# Substitutions in a minibinder against Slr0157

The target is the Slr0157 protein from Cyanophyceae, or possibly one domain of it.

Target sequence: MAISLDEDNQKIIEIHQVINTNSRFYGHLVNWYEGVSWHYGIGLDENLIFDTGGLSIFTRNPSEFFIVPDVQKFSPYQTIERLCYALICFKDWDYGLLGWNCEHVARLVASDSAVSYEIKKLPFPIPQMNHGAWHPNARNILDSFIDQNKYLINDTLTTFPS

Starting minibinder: SERKRQIEENMKKFRRKMALMKRNVKKVKADEDADDDEIARQLRQLKSMLQLIFYFTVERLQALGASPEVLEEVERLYNEVLAMFN

Modelled complex:
């Protein structure tokens, strides 16, 4: 039984195939340092991160990335669910036009705020980058999308291998 | 048996989701306030969700040992709803 899947659906399926709900990183906002800045994503397993900047899964040594403390508002389960909904909800949006970076996307799915912490460290304000504000309605759009469609795909996006 | 009960439960859920999908597709197509680009965008989102529901339902039923007849029914229902997107 073959089915043609678009790129975003394939990413959602890959998340479900690799996720380990027993990992301490499962569904947590994580960061790591690379180059001159911190990078952000959502943990899937001890060595697997969904990189919200590149929108792909990649391997990283668990000693090299960290759970971001005291900012996560959604459970690990809810965070993965929100990530999957975001991949569907924003599939036709150009992330470059959104002005988002990996921190904005990761915080949108894991917390109450899409505010980029790295932008706040700059010595001068950059308001449209500081609040996830390129599209200031992004959280409302995602929350409305989830509310409208939760009964349609409930239990589907939350089923994980055991 | 427990596997048979789980197969029947998954089939019941899938049928409910296909009925809901049909209603949502009709609602999007009938929205007189949305322009054609917005309707197309919403239909792409619904189609993506339809494909995910079908994929995971088939995967789950196969893991439970569902018969070819059960899987054929899932595919028939999926194709019926998919045709509404044209």
């Amino acid at each position: 039984m073959a089915i043609s899947l678009d790129e975003d659906n394939q990413k959602i399926i890959e998340i479900h195939q690799v996720i380990n709900t027993n990992s301490r990183f499962y569904g947590h906002l994580v960061n790591w340092y690379e180059g001159v800045s911190w990078h952000y994503g959502i943990g899937l397993d001890e060595n697997l991160i969904f990189d919200t900047g590149g929108l792909s899964i990649f391997t990283r040594n668990p000693s090299e990335f960290f759970i971001v403390p005291d900012v996560q508002k959604f459970s690990p389960y809810q965070t993965i669910e929100r990530l999957c909904y975001a991949l569907i909800c924003f599939k036709d949006w150009d992330y470059g036009l959104l002005g988002w970076n990996c921190e904005h996307v990761a915080r949108l799915v894991a917390s109450d705020s899409a505010v980029s912490y790295e932008i706040k460290k700059l010595p001068f304000p950059i308001p449209q980058m500081n609040h996830g504000a390129w599209h200031p309605n992004a959280r409302n759009i995602l929350d409305s999308f989830i509310d409208q469609n939760k009964y349609l795909i409930n239990d589907t996006l939350t089923t994980f291998p055991s | 048996s427990e596997r048979k009960r789980q197969i029947e439960e998954n089939m019941k859920k899938f049928r409910r989701k296909m009925a809901l999908m049909k209603r949502n597709v009709k609602k999007v197509k009938a929205d007189e306030d949305a322009d054609d680009d917005e309707i197309a965008r919403q239909l792409r989102q619904l189609k993506s969700m339809l494909q995910l529901i079908f994929y995971f339902t088939v995967e789950r039923l196969q893991a439970l040992g569902a018969s070819p007849e059960v899987l054929e029914e899932v595919e028939r229902l999926y194709n019926e709803v998919l045709a509404m997107f044209n």

The structures and binding effects described here are computed predictions, and none has been measured.

## 1. What if the binder changes K to R at position 17, M to F at position 49 and L to V at position 52?

This mutant underperforms the starting design in silico. On helix 1, R17 adds a salt bridge to target D155. On helix 2, F49 gains target Y85 but loses L152, while the shorter V52 keeps N9 and I12 but no longer reaches I13 or I88. Thinner hydrophobic packing may be the cost, though no substitution can be blamed individually.

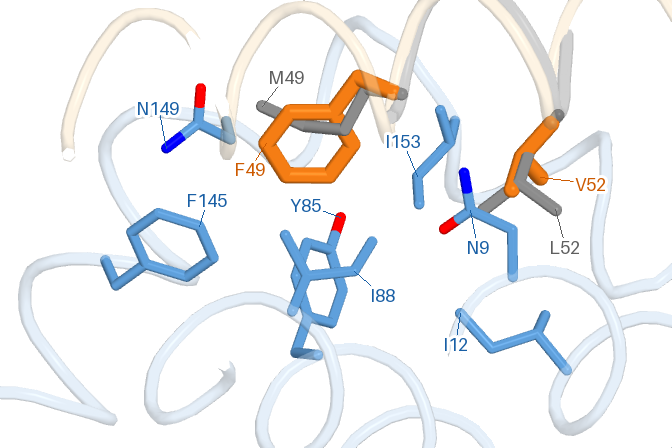
M to F at position 49 and L to V at position 52 near target N9, I12, Y85 and I88, with old side chains gray, new ones orange and target residues blue. The close-ups each come from a single predicted structure, whose polar contacts are dashed; some don't hold up in repeat predictions, and the text doesn't count them.

## 2. How about L to A at position 20, S to D at position 48 and F to L at position 54?

Predicted affinity decreases, so the starting design stays. Alanine gives up most of the packing of helix 1's L20 against target Y151 and L152. On helix 2, D48 forms a salt bridge with target K91 but brings its negative charge close to D6, while L54 still touches M1 and I3. Lost packing and charge repulsion are both plausible causes.

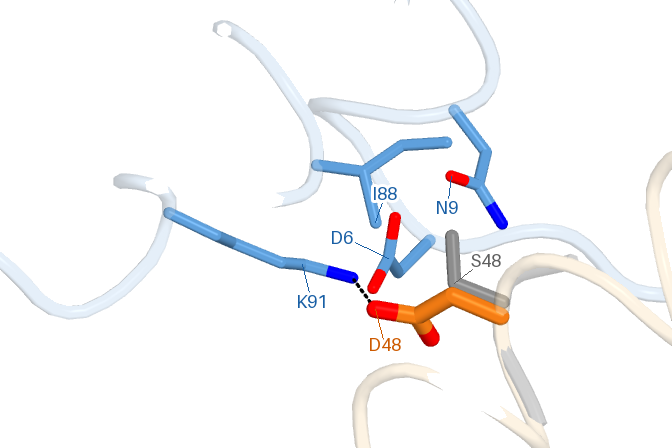
S to D at position 48, with target D6, N9, I88 and K91.

## 3. What does F to R at position 54 do alone?

The mutant outperforms the starting design in silico and becomes the best design so far. F54 lies against M1 and I3 at the target's N-terminus, and arginine keeps only I3. Its long chain can pack while leaving the charged tip in water, which may suit this edge, but the contacts do not really explain the gain.

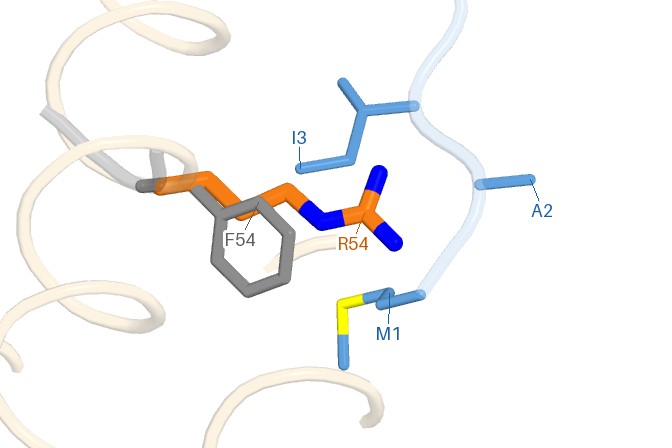
F to R at position 54, with target M1, A2 and I3.

## 4. What follows from Y to F at position 55?

Predicted affinity is lower than for the best design so far. This helix 2 tyrosine rests on target I3, L5 and I13, and phenylalanine loses I3. The missing hydroxyl has no evident hydrogen bond to the target, so its value may lie in extending or positioning the ring.

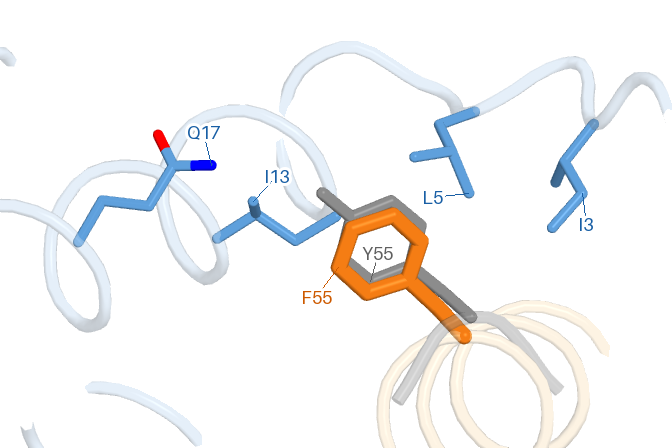
Y to F at position 55, with target I3, L5, I13 and Q17.

## 5. What about K to Y at position 13, R to F at position 54 and E to L at position 75?

Predicted affinity is about the same, and the mutant is not kept. On helix 1, Y13 replaces a salt bridge to target D155 with packing there and hydrogen bonds to D155 and T156. The restored F54 touches target I3, and helix 3's position 75 has no lasting contact either way. The other substitutions may offset the loss of arginine.

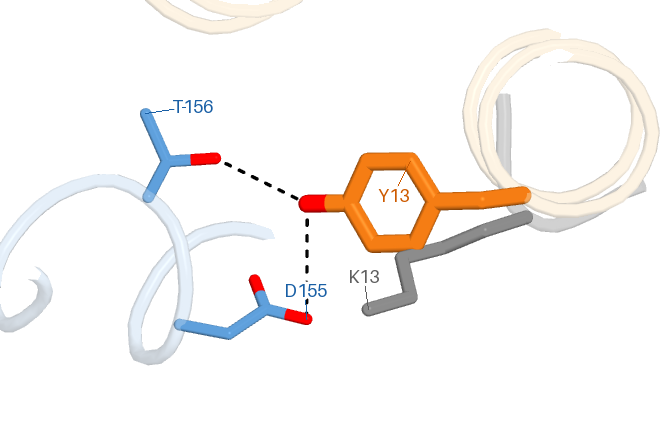
K to Y at position 13, with target D155 and T156.

## 6. What happens with Q to W at position 45?

This substitution is expected to hurt badly. Q45, on helix 2, hydrogen bonds to the backbone of target C89 and lies against F145. Tryptophan loses that bond and packs against I88, C89 and F145, while the binder's M49 loses I88. The large ring may disturb its neighbours' fit.

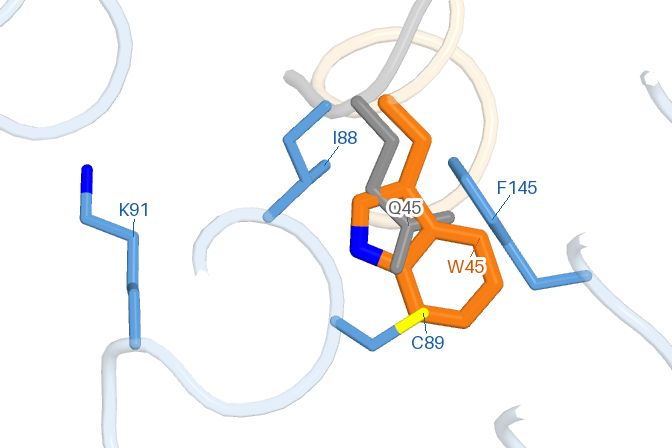
Q to W at position 45, with target I88, C89, K91 and F145.

## 7. And Q to I at position 45?

Predicted affinity again falls sharply. Isoleucine keeps target F145, but its side chain cannot hydrogen bond to C89. Since a smaller hydrophobic residue also fares poorly, bulk cannot be the whole story. The site seems to prefer glutamine's flexible chain and polar tip.

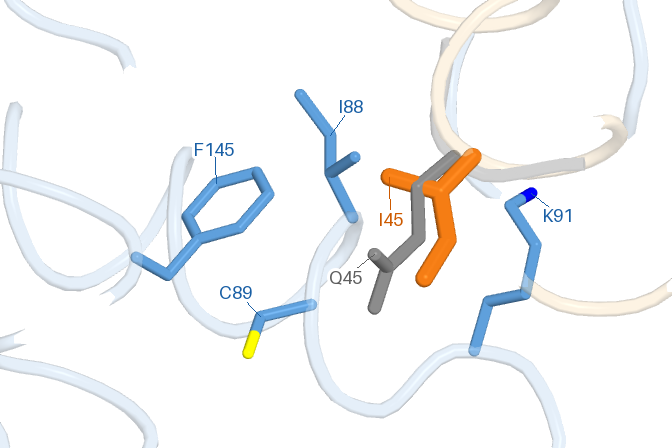
Q to I at position 45, with target I88, C89, K91 and F145.

## 8. What comes of Q to A at position 51, R to N at position 54 and R to E at position 60?

The mutant underperforms by a wide margin in silico, and its placement on the target is uncertain. All three positions are on helix 2. Alanine cannot make Q51's hydrogen bond to target N9, and asparagine offers less chain to lay against I3. Position 60, with no stable contact beforehand, reverses its charge. Their effects cannot be separated.

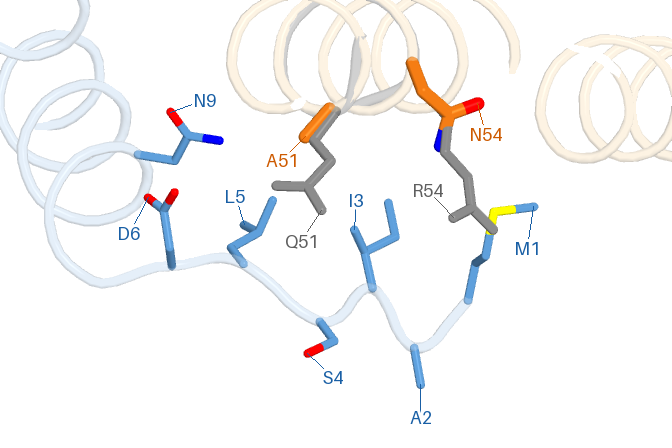
Q to A at position 51 and R to N at position 54, overlaid on the earlier design's pose near target M1, I3 and N9.

## 9. What if we change Q to M at position 6, N to E at position 10 and M to I at position 49?

Predicted affinity increases, and all three substitutions join R54 in the best design so far. On helix 1, M6 reaches target F160 where glutamine had no regular partner, while position 10 stays out of contact. The compact I49 keeps target N149 and I153 but releases I88 and F145, and the binder's Q45 picks up I88. The new hydrophobic contact or a better fit around position 49 could contribute, but neither is tested alone.

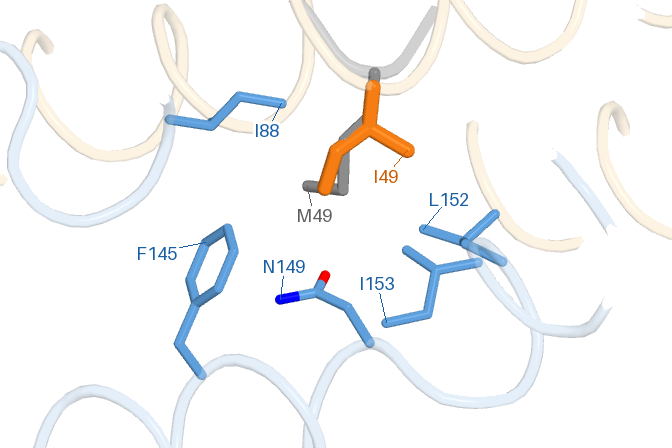
M to I at position 49, with target I88, F145, N149, L152 and I153.

## 10. Where does L to A at position 71 lead?

Predicted affinity is essentially unchanged, and leucine stays. L71, on helix 3, only grazes target M1, and alanine has no consistent contact. So marginal a touch apparently contributes little.

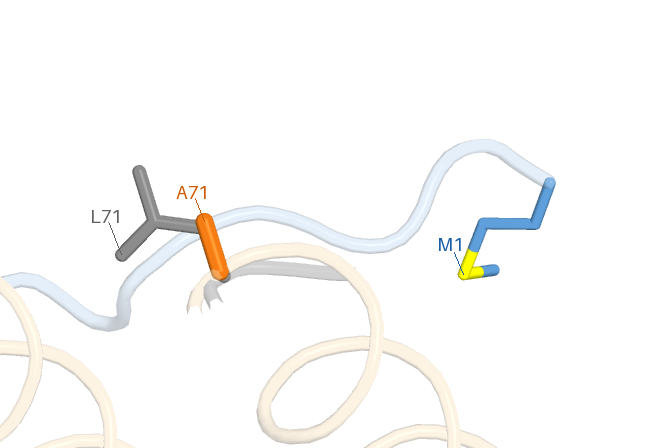
L to A at position 71, with target M1.

## 11. How about M to R at position 21, S to R at position 48 and R to N at position 60?

Together these are expected to hurt greatly, and no reliable binding pose emerges. In the best design so far, helix 1's M21 lies on target L152, and S48 hydrogen bonds to D6 and K91. R60 now bonds to the backbone of target T156 and T158 and rests on F160. Arginine may be too polar at 21 or too large at 48, and asparagine too short at 60.

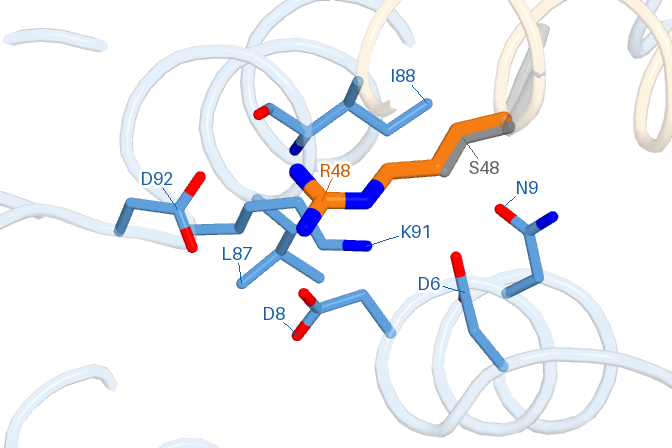
S to R at position 48, overlaid on the earlier design's pose near target D6, N9, I88 and K91.

## 12. What does R to E at position 41 do?

The mutant performs about equally in silico and is not adopted. R41, on helix 2, just brushes target C89 and D92, and glutamate makes no persistent contact. The binder's R44 trades its salt bridge with D92 for contacts with K91 and the I88 backbone. Q45 also loses its bond to C89, so that bond alone may not explain why glutamine matters.

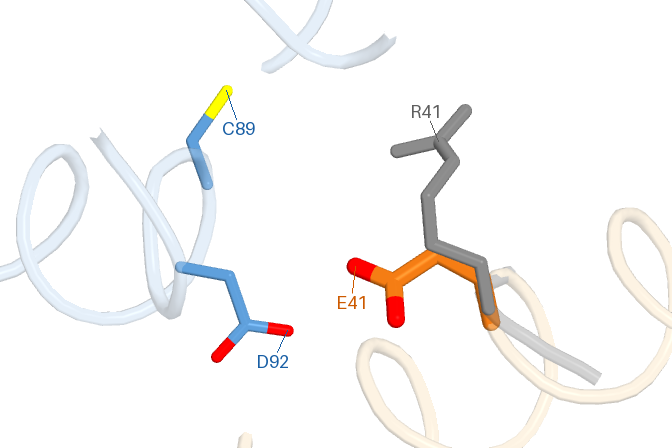
R to E at position 41, with target C89 and D92.

## 13. What about R to Y at position 41, L to Y at position 64 and L to Y at position 71?

Predicted affinity holds roughly steady, so the best design so far stands. Y41 packs against target K91 and hydrogen bonds to the backbone of C89 and K91. However, Y64 on helix 2 loses leucine's contact with F160, and Y71 no longer brushes M1. Gains and losses may cancel, or all may be minor.

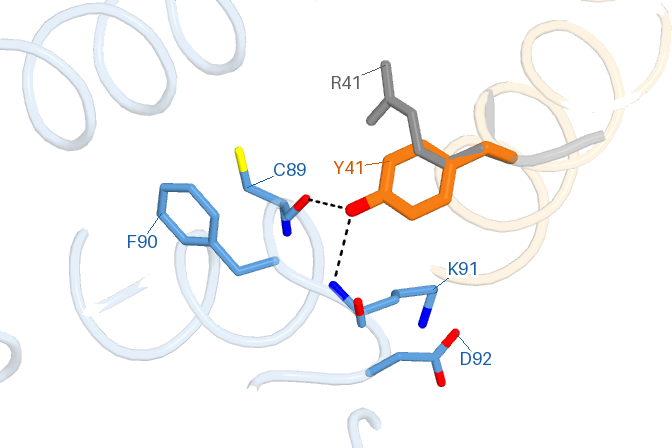
R to Y at position 41, with target C89, F90, K91 and D92.

## 14. What happens with M to W at position 21?

Predicted affinity drops steeply. Tryptophan touches target L152 as methionine does, but the binder's I53 loses L152 and its K17 loses a hydrogen bond to the N154 backbone. The rigid ring may unsettle packing that a slender, flexible methionine allows.

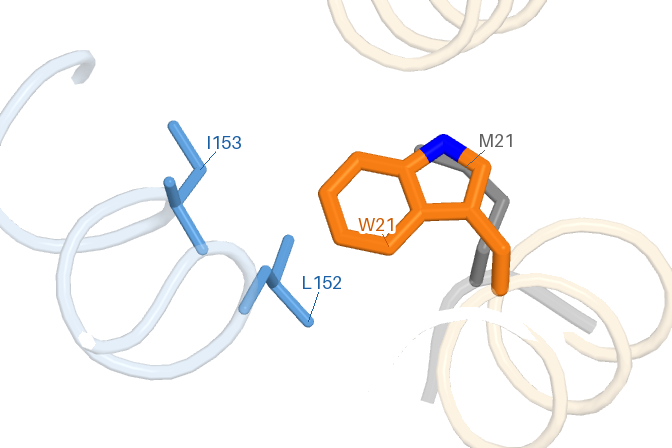
M to W at position 21, with target L152 and I153.

## 15. What follows from I to V at position 49, Y to G at position 55 and R to L at position 60?

This mutant greatly underperforms in silico and has no dependable pose. Valine shortens the side chain facing target N149 and I153, glycine removes the ring covering I3 and I13, and leucine cannot make R60's hydrogen bonds to the target backbone. Glycine also tends to destabilize helices. Any of these could contribute.

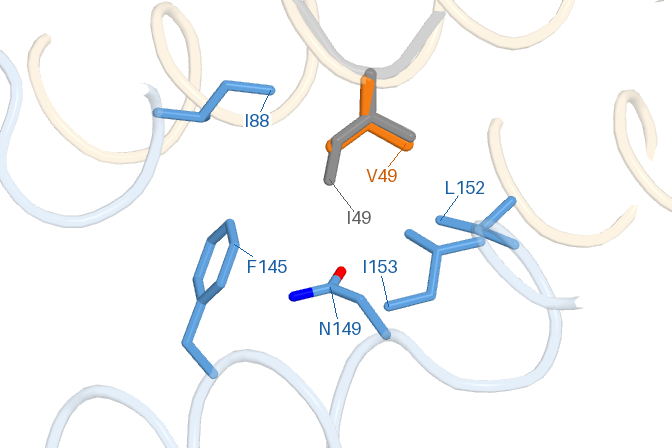
I to V at position 49, overlaid on the earlier design's pose near target I88, F145, N149, L152 and I153.

## 16. What comes of F to M at position 56?

The substitution is expected to hurt. F56, on helix 2, spans target I13 and H16 and the loop residues T156, L157 and T159. Methionine keeps I13 and T156 and gains F160, but loses the rest. A broad ring probably fills this space between helix and loop better than a narrow chain.

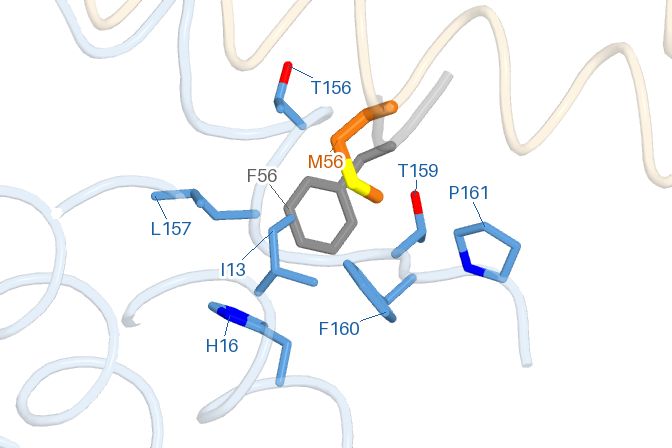
F to M at position 56, with target I13, H16, T156, L157, T159 and F160.

## 17. What if we change L to V at position 46, R to K at position 54 and L to Y at position 71?

Predicted affinity is far lower, and the mutant cannot be placed on the target with confidence. Beforehand, helix 2's L46 only skims target N149 and L152, R54 lies on M1 and I3, and L71 grazes M1. Y71 was tolerated in mutant 13, which shifts suspicion toward valine, a poorer helix former, or lysine, which lacks arginine's flat tip. The contacts cannot settle it.

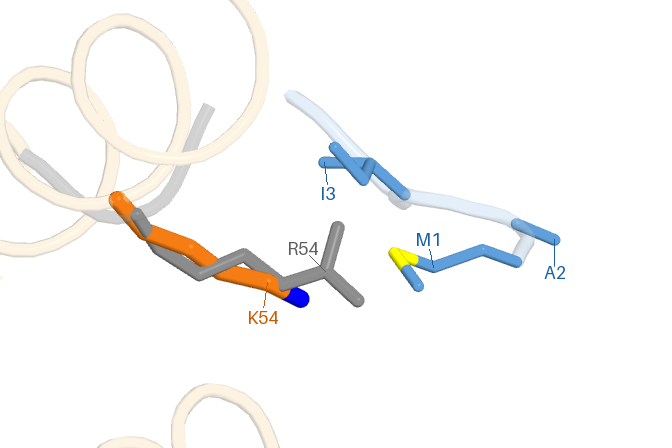
R to K at position 54, overlaid on the earlier design's pose near target M1, A2 and I3.

## 18. What does E to K at position 75 do?

Predicted affinity decreases, and glutamate stays. E75 makes only faint contact with target M1, and lysine makes none that lasts. The contacts leave this result unexplained, although reversing the charge could affect interactions within the binder.

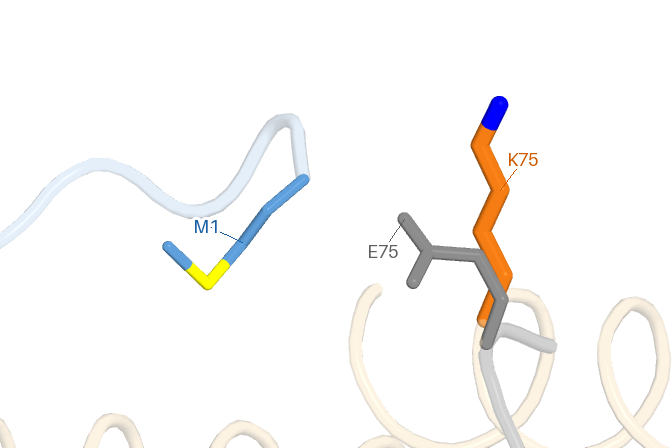
E to K at position 75, with target M1.

## What does this target want from a binder?

The best design overall is mutant 9, which far outperforms the starting design in silico and has a confidently predicted interface. It carries Q to M at position 6, N to E at position 10, M to I at position 49 and F to R at position 54.

Final minibinder: SERKRMIEEEMKKFRRKMALMKRNVKKVKADEDADDDEIARQLRQLKSILQLIRYFTVERLQALGASPEVLEEVERLYNEVLAMFN

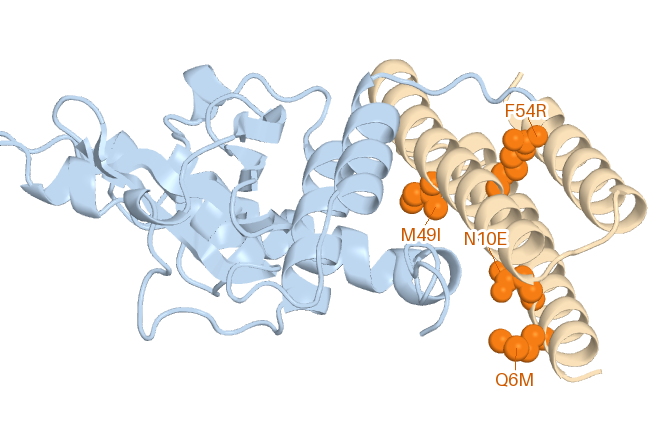
The whole final complex, with the target pale blue, the binder pale orange and side chains that differ from the start as orange spheres.

The predictions favor an interface carried by binder helix 2, with support from helix 1. Single substitutions give the clearest preferences: glutamine at 45 beside target C89 and F145, arginine over phenylalanine at 54 by the N-terminus, tyrosine at 55 over I3 and I13, phenylalanine at 56 between H16 and the T156 loop, and flexible methionine at 21 against L152.

Evidence for the rest comes from combined substitutions and modelled contacts. It favors aliphatic side chains at binder positions 20, 49, 52 and 53, facing target I12, L152 and I153, and hydrophobic contact with F160 from M6 and L64. Around these, the binder's K17, small S48, Q51 and long R60 supply hydrogen bonds.

The predictions argue against tryptophan at 21 or 45, isoleucine at 45, trimming the aromatic side chains at 55 and 56, and lysine at 75. Charged residues at 48 are also suspect, though never tested alone. Positions 41 and 71 appear more forgiving.